Changes to an antibody Fv designed against a DUF86 protein

A loop phenylalanine stood out in an otherwise mostly helical site on the target, a DUF86 domain-containing protein from unclassified Zunongwangia. Every structure and binding effect described here was computed, not measured.

Target sequence: MKNSLGYIQDMLEHISYIKDFLFDVSEEELSKNKEKEFAIIRSFEVIGEAGKKVDKHLKLKYPGIPWRKMAGFRDILIHDYDRVITEILWITATKELPPLKAQLLQIIEDES

Starting Fv, numbered sequentially along each chain: VH: QVQLTESGPGLVAPSQSLSITCTVSGFSLKLNDIHWVRQPPGKGLEWLVVIRQRGRPGYNSALKSRLSISKDNSKSQVFLKMNSLQTDDTAMYYCARPEGKPYWGQGTTLTVSS VL: DIELTQSPATLSVTPGDSVSLSCRASQSVGNRLHWYQQKSHESPRLLIKYATTLESGIPSRFSGSGSGTDFTLSINSVETEDFGMYFCQQDYSYPYTFGGGTKLEIK

In the starting model, heavy-chain Arg52, Gln53 and Arg54 of CDR-H2 lay along the target from Ser16 to Phe23, and light-chain Tyr94 also met Phe23. Heavy-chain Asp33 formed a salt bridge with target Lys19, heavy-chain Glu99 with target Lys19 and Lys101, and heavy-chain Arg97 with target Glu109. Each mutant was made from the best design so far, called the template.

Mutant 1. With heavy-chain Arg52Met, predicted association with the target was favored over the starting design. The arginine had formed a salt bridge with target Asp20, hydrogen-bonded to the Lys19 backbone and rested against Phe23. Methionine gave up the polar bonds and packed against Lys19 and Phe23, suggesting that a flexible nonpolar side chain suited the lysine's carbon stem and the aromatic ring. This became the template.

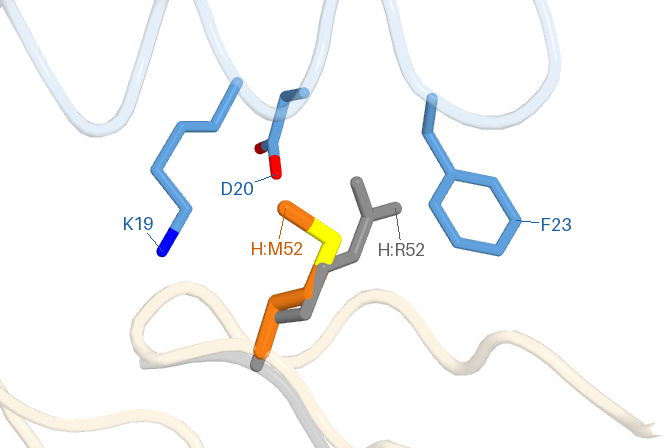
Heavy-chain Arg52Met, with the old side chain in gray, the new one in orange, and target Lys19, Asp20 and Phe23 in blue. Each close-up shows one of several predicted models, with close polar atoms joined by dashes; only those that persist from model to model count as bonds in the text.

Mutant 2. For heavy-chain Arg54Thr, predicted affinity was about flat. Threonine kept the packing against target Ser16 and Asp20, lost Tyr17, and replaced the Asp20 salt bridge with a hydrogen bond. Nearby, heavy-chain Gln53 gained a hydrogen bond to target Ser16, while heavy-chain Met52 left Lys19. Gains and losses apparently cancelled, and the template was kept.

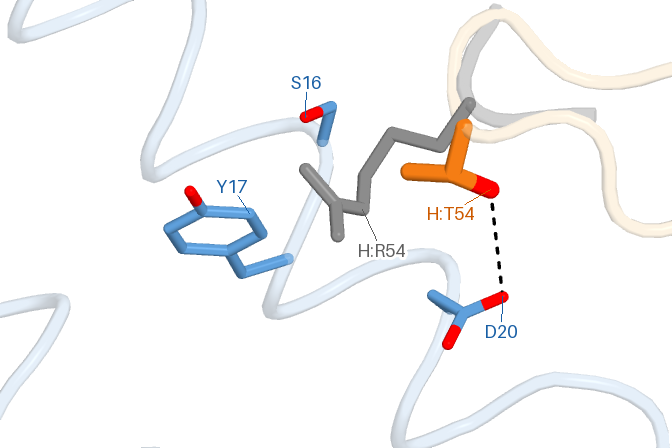
Heavy-chain Arg54Thr beside target Ser16, Tyr17 and Asp20.

Mutant 3. Heavy-chain Arg56Gly with heavy-chain Lys101Asp was predicted to be strongly detrimental. Glycine removed the arginine's packing against target Asp20 and Phe23, and heavy-chain Met52 lost Lys19. Heavy-chain Lys101 had held no stable contact, and its replacement only grazed target Gln106. The lost packing was a plausible cause, although the two changes were not separated.

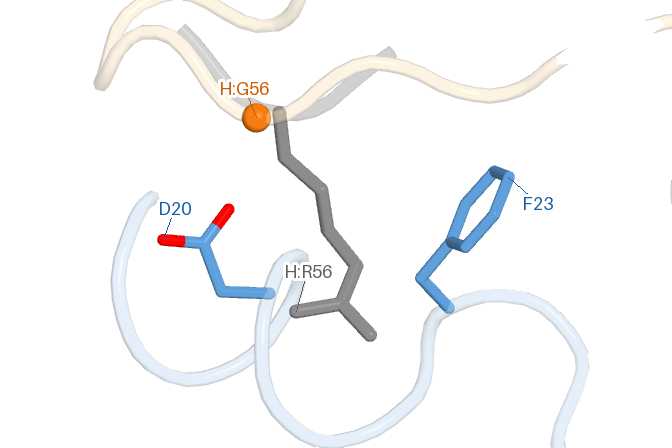
Heavy-chain Arg56Gly beside target Asp20 and Phe23.

Mutant 4. Next to the template, the mutant with heavy-chain Arg97Ala and Gly100Asp was predicted to bind far worse. In CDR-H3, Arg97 had paired with target Glu109, and Gly100 had brushed target Ala102 and Leu105. The mutant could not be placed reliably, so its contacts were unknown. Removing a salt bridge or bringing a charge near nonpolar residues could each have been costly.

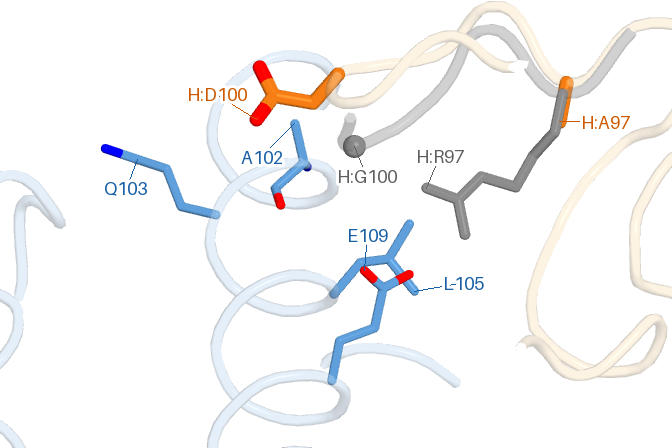
Heavy-chain Arg97Ala and Gly100Asp, laid onto the earlier design's pose, with target Ala102, Gln103, Leu105 and Glu109.

Mutant 5. For the binder carrying heavy-chain Arg56His and light-chain Tyr94Lys, modelled association was on par with the template. Both new side chains still lay against target Phe23, although histidine did not retain the arginine's contact with Asp20. The ring seemed to accept varied neighbors. Neither change was carried forward.

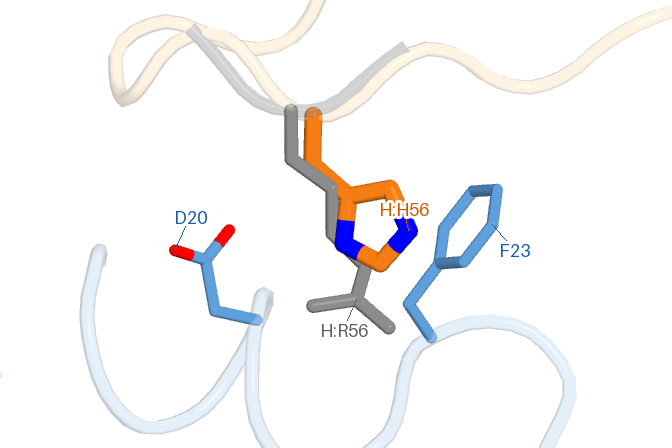
Heavy-chain Arg56His beside target Asp20 and Phe23.

Mutant 6. With heavy-chain Met52Glu and Glu99Asp, predicted affinity went sharply down. No dependable model of the complex emerged. The first change put a charge where methionine had packed against target Lys19 and Phe23, close to acidic Asp20. The second shortened the side chain that had bridged target Lys19 and Lys101. Either might have accounted for the loss.

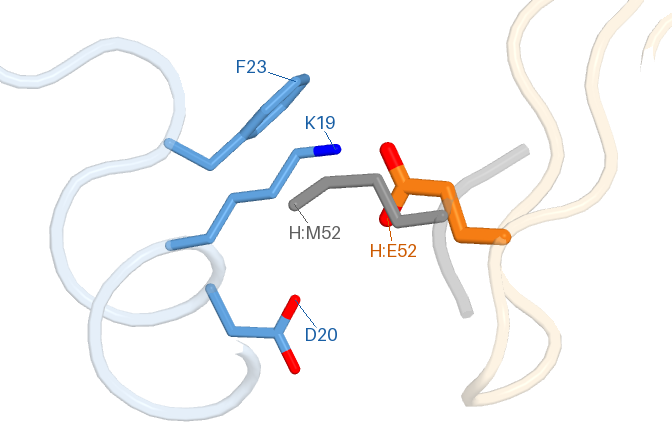
Heavy-chain Met52Glu with target Lys19, Asp20 and Phe23.

Mutant 7. The computed effect of heavy-chain Leu31Tyr with Gly100Leu was inconsequential. Both original residues had only skimmed the target. Tyrosine packed against target Leu12 and Leu105 and made a backbone hydrogen bond to target Lys101, while the new leucine met Ala102. Light-chain Asn31 also gained a hydrogen bond to target Lys95. The added contacts did not explain the level result, and the template stayed.

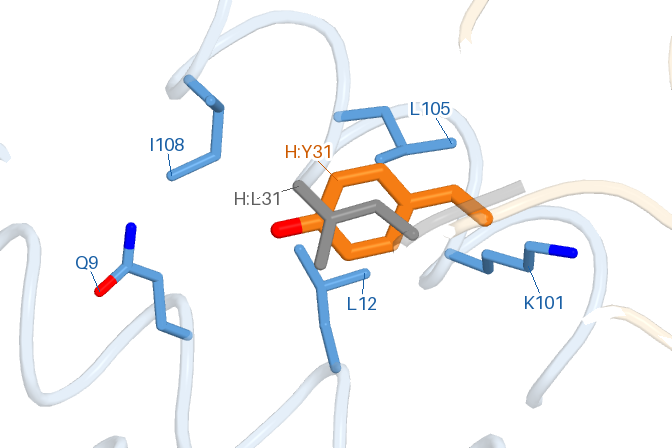
Heavy-chain Leu31Tyr among target Gln9, Leu12, Lys101, Leu105 and Ile108.

Mutant 8. Compared with the template, heavy-chain Glu99Thr was expected to bind far worse. Glutamate had formed salt bridges with target Lys19 and Lys101 and lain against the latter. Threonine, short and neutral, could not supply that charge, and the mutant's position on the target was uncertain. This single change pointed to the acid between the lysines as an anchor.

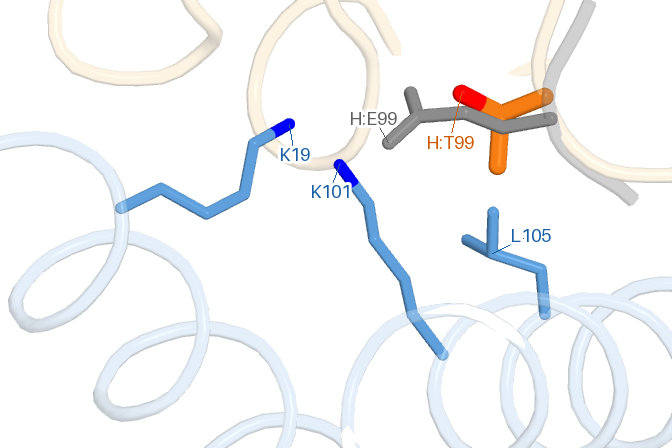
Heavy-chain Glu99Thr with target Lys19, Lys101 and Leu105.

Mutant 9. With heavy-chain Gly58Met and light-chain Tyr94Asp, predicted association was disfavored relative to the template. Methionine packed against target Phe23, which glycine had hardly reached, but aspartate lost the tyrosine's hold on that ring and found no lasting partner. Repulsion from nearby target Asp24 may have contributed, though the methionine's bulk could not be excluded.

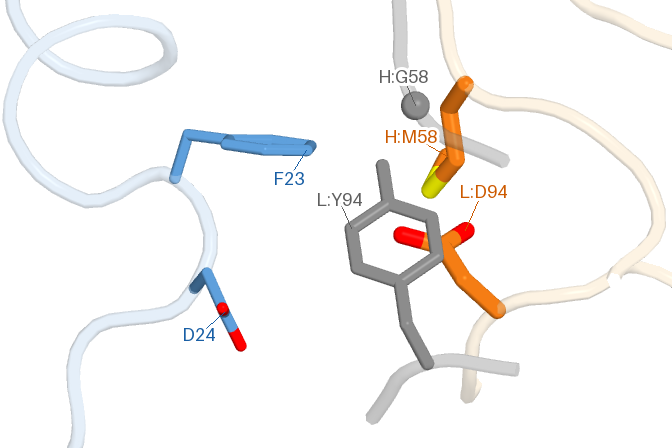
Light-chain Tyr94Asp and heavy-chain Gly58Met beside target Phe23 and Asp24.

Mutant 10. Light-chain Tyr50Glu left predicted affinity roughly flat. The CDR-L2 tyrosine had rested on target Pro98, whereas glutamate made only a glancing contact with Pro99. The aromatic packing therefore seemed to contribute little, and the template retained its tyrosine.

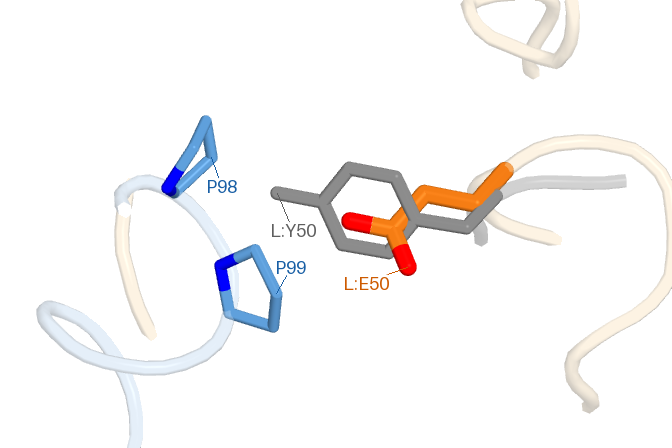
Light-chain Tyr50Glu beside target Pro98 and Pro99.

Mutant 11. Heavy-chain Gly58Ala with light-chain Gly30Asp was predicted to be beneficial. Alanine's methyl group turned a marginal contact with target Phe23 into packing. In CDR-L1, aspartate formed a salt bridge with target Lys95 where glycine had had no regular partner. Either addition could have supplied the gain, and both entered the template.

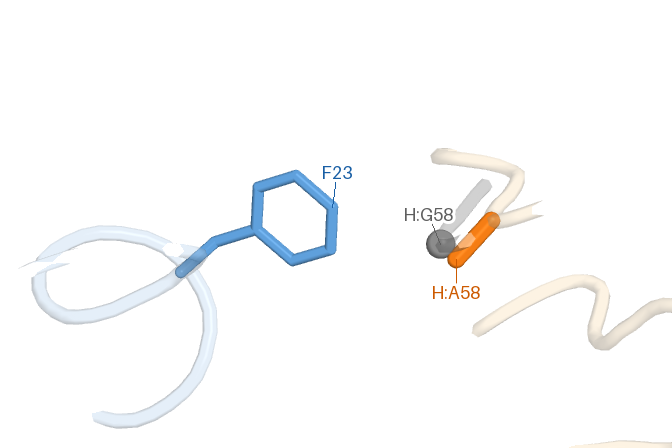
Heavy-chain Gly58Ala beside target Phe23.

Mutant 12. The mutant with heavy-chain Leu31Ile and Asn32Gln was modelled as binding about as well as the template. Position 31 moved its packing from target Leu12 to Leu105, and position 32 stayed on Leu105. Light-chain Arg32 picked up target Pro98, while heavy-chain Glu99 lost its salt bridge to Lys19. These conservative changes appeared merely to redistribute contacts and were not kept.

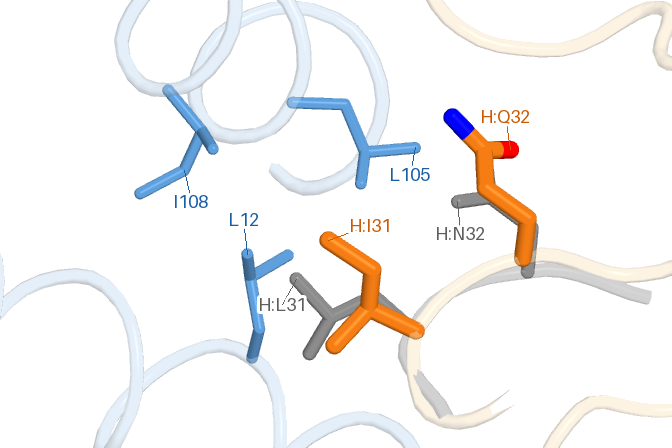
Heavy-chain Leu31Ile and Asn32Gln beside target Leu12, Leu105 and Ile108.

Mutant 13. For the binder carrying heavy-chain Pro57Thr and Pro98Gly, computed association was favored over the template. Before and after, position 57 only grazed target Phe23 and position 98 had no persistent contact. Elsewhere, heavy-chain Leu31 gained a backbone hydrogen bond to target Lys101, and heavy-chain Arg56 gained packing against Asp20. Removing proline's backbone constraint may have let one or both loops settle differently. Both changes were carried forward.

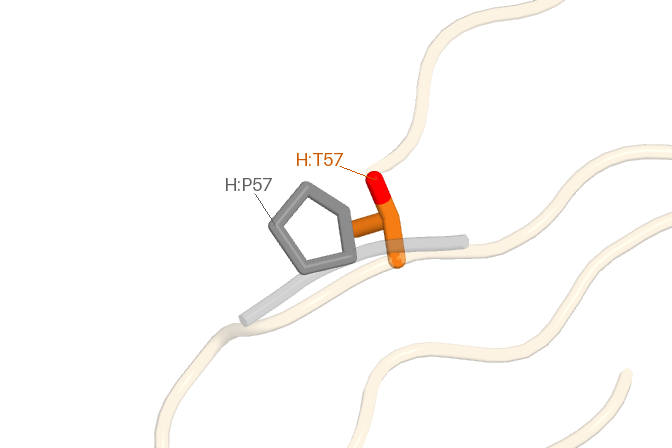
Heavy-chain Pro57Thr, with no target residue close enough to be drawn.

Mutant 14. With heavy-chain Arg56Ala and Arg97Asn, predicted affinity fell steeply. Arg56 had packed against target Asp20 and Phe23 and formed a salt bridge with Asp20, while Arg97 had paired with target Glu109. Neither shorter, neutral replacement kept a stable contact. A new hydrogen bond from heavy-chain Tyr103 to target Glu109 apparently could not compensate.

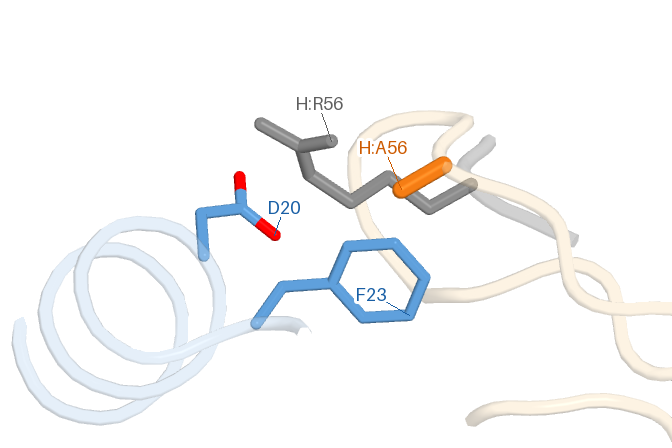
Heavy-chain Arg56Ala beside target Asp20 and Phe23.

Mutant 15. The computed verdict on heavy-chain Gly100Glu with light-chain Tyr94Ser was beneficial. Where glycine had skimmed the surface, glutamate formed salt bridges with target Lys19 and Lys101 and packed against target Pro98 and Lys101. Heavy-chain Glu99 lost its hold on that second lysine, so one acid partly replaced another. Serine traded packing against target Phe23 for hydrogen bonds to Asp24, including through the backbone. Heavy-chain Lys101 gained contacts with target Ala102, Leu105 and Gln106, while heavy-chain Arg56 stopped packing against Asp20. Credit could not be divided, and both changes joined the template.

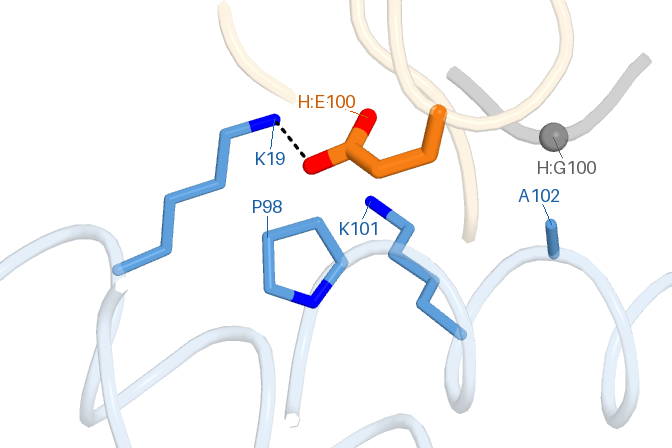
Heavy-chain Gly100Glu, with the old binder laid onto the new pose, beside target Lys19, Pro98, Lys101 and Ala102.

Mutant 16. Next to the template, the mutant with heavy-chain Asn32Tyr and Glu100Gly was predicted to bind better. Tyrosine kept the packing against target Leu105 and added a hydrogen bond to Glu109. Restoring glycine removed the salt bridges from position 100, but heavy-chain Glu99 regained its bridge to target Lys101 and packed against both lysines, which may have made the reversal affordable. Heavy-chain Leu31 lost its contacts with target Leu12 and Lys101, and heavy-chain Lys101 left Ala102. This became the template.

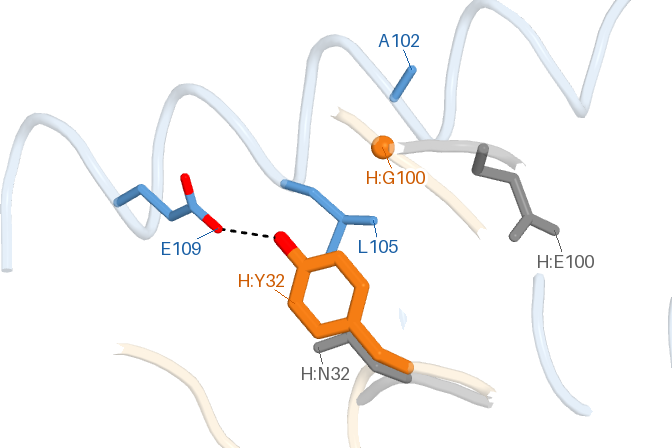
Heavy-chain Glu100Gly and Asn32Tyr, with the old binder laid onto the new pose, beside target Ala102, Leu105 and Glu109.

Mutant 17. With heavy-chain Arg56Gln and light-chain Ser94Glu, modelled association was disfavored relative to the template. Glutamine stayed against target Phe23 but lost the salt bridge to Asp20 and the hydrogen bond to its backbone. Glutamate lost serine's bonds to target Asp24, plausibly through repulsion between acids. Heavy-chain Glu99 also stopped packing against target Lys19. Neither change was kept.

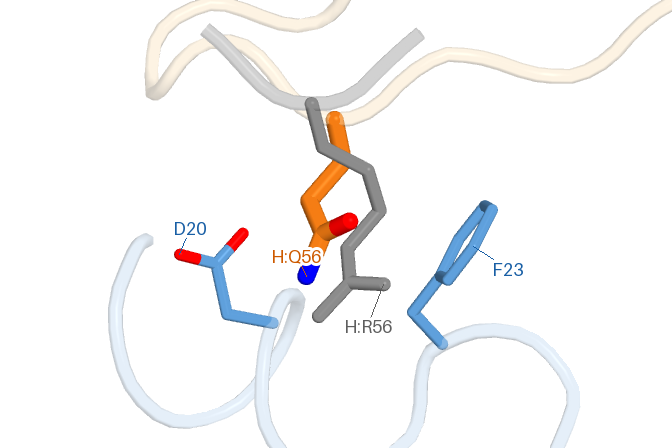
Heavy-chain Arg56Gln beside target Asp20 and Phe23.

The best design was mutant 16, which had a confidently modelled interface and was predicted to bind far better than the start. It carried heavy-chain Asn32Tyr, Arg52Met, Pro57Thr, Gly58Ala and Pro98Gly, with light-chain Gly30Asp and Tyr94Ser.

Final sequence: VH: QVQLTESGPGLVAPSQSLSITCTVSGFSLKLYDIHWVRQPPGKGLEWLVVIMQRGRTAYNSALKSRLSISKDNSKSQVFLKMNSLQTDDTAMYYCARGEGKPYWGQGTTLTVSS VL: DIELTQSPATLSVTPGDSVSLSCRASQSVDNRLHWYQQKSHESPRLLIKYATTLESGIPSRFSGSGSGTDFTLSINSVETEDFGMYFCQQDYSSPYTFGGGTKLEIK

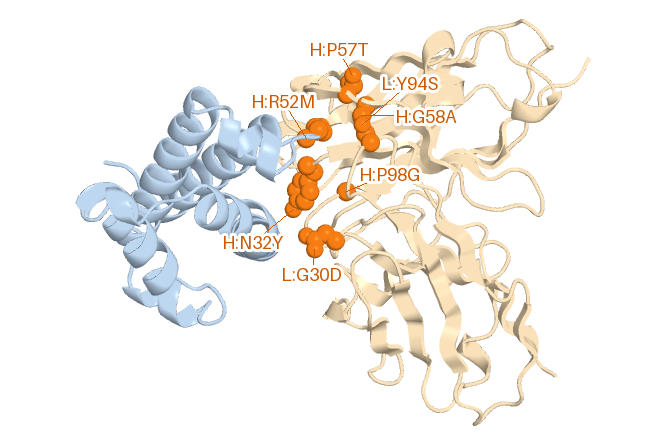
The final complex, with the target in pale blue, the binder in pale orange and side chains that differ from the start as orange spheres.

Overall, the predictions favored acids facing the target's lysines: heavy-chain Glu99 between Lys19 and Lys101, supported by the untested heavy-chain Asp33, and light-chain Asp30 at Lys95. They favored arginines at heavy-chain 56 and 97, facing target Asp20 and Glu109, although histidine was tolerated at 56. Around target Phe23 they preferred nonpolar heavy-chain Met52 and Ala58. They also favored hydrogen bonds from light-chain Ser94 to target Asp24 and from heavy-chain Tyr32, lying over Leu105, to target Glu109, along with replacing the prolines at heavy-chain 57 and 98.

Of these preferences, only heavy-chain Met52 and Glu99 were isolated by single changes. The designs to avoid, by prediction, were those that shortened or neutralized heavy-chain Glu99, cut heavy-chain Arg56 or Arg97 back to a small neutral residue, or placed an acid at heavy-chain 52 or light-chain 94, near the target's own Asp20 and Asp24.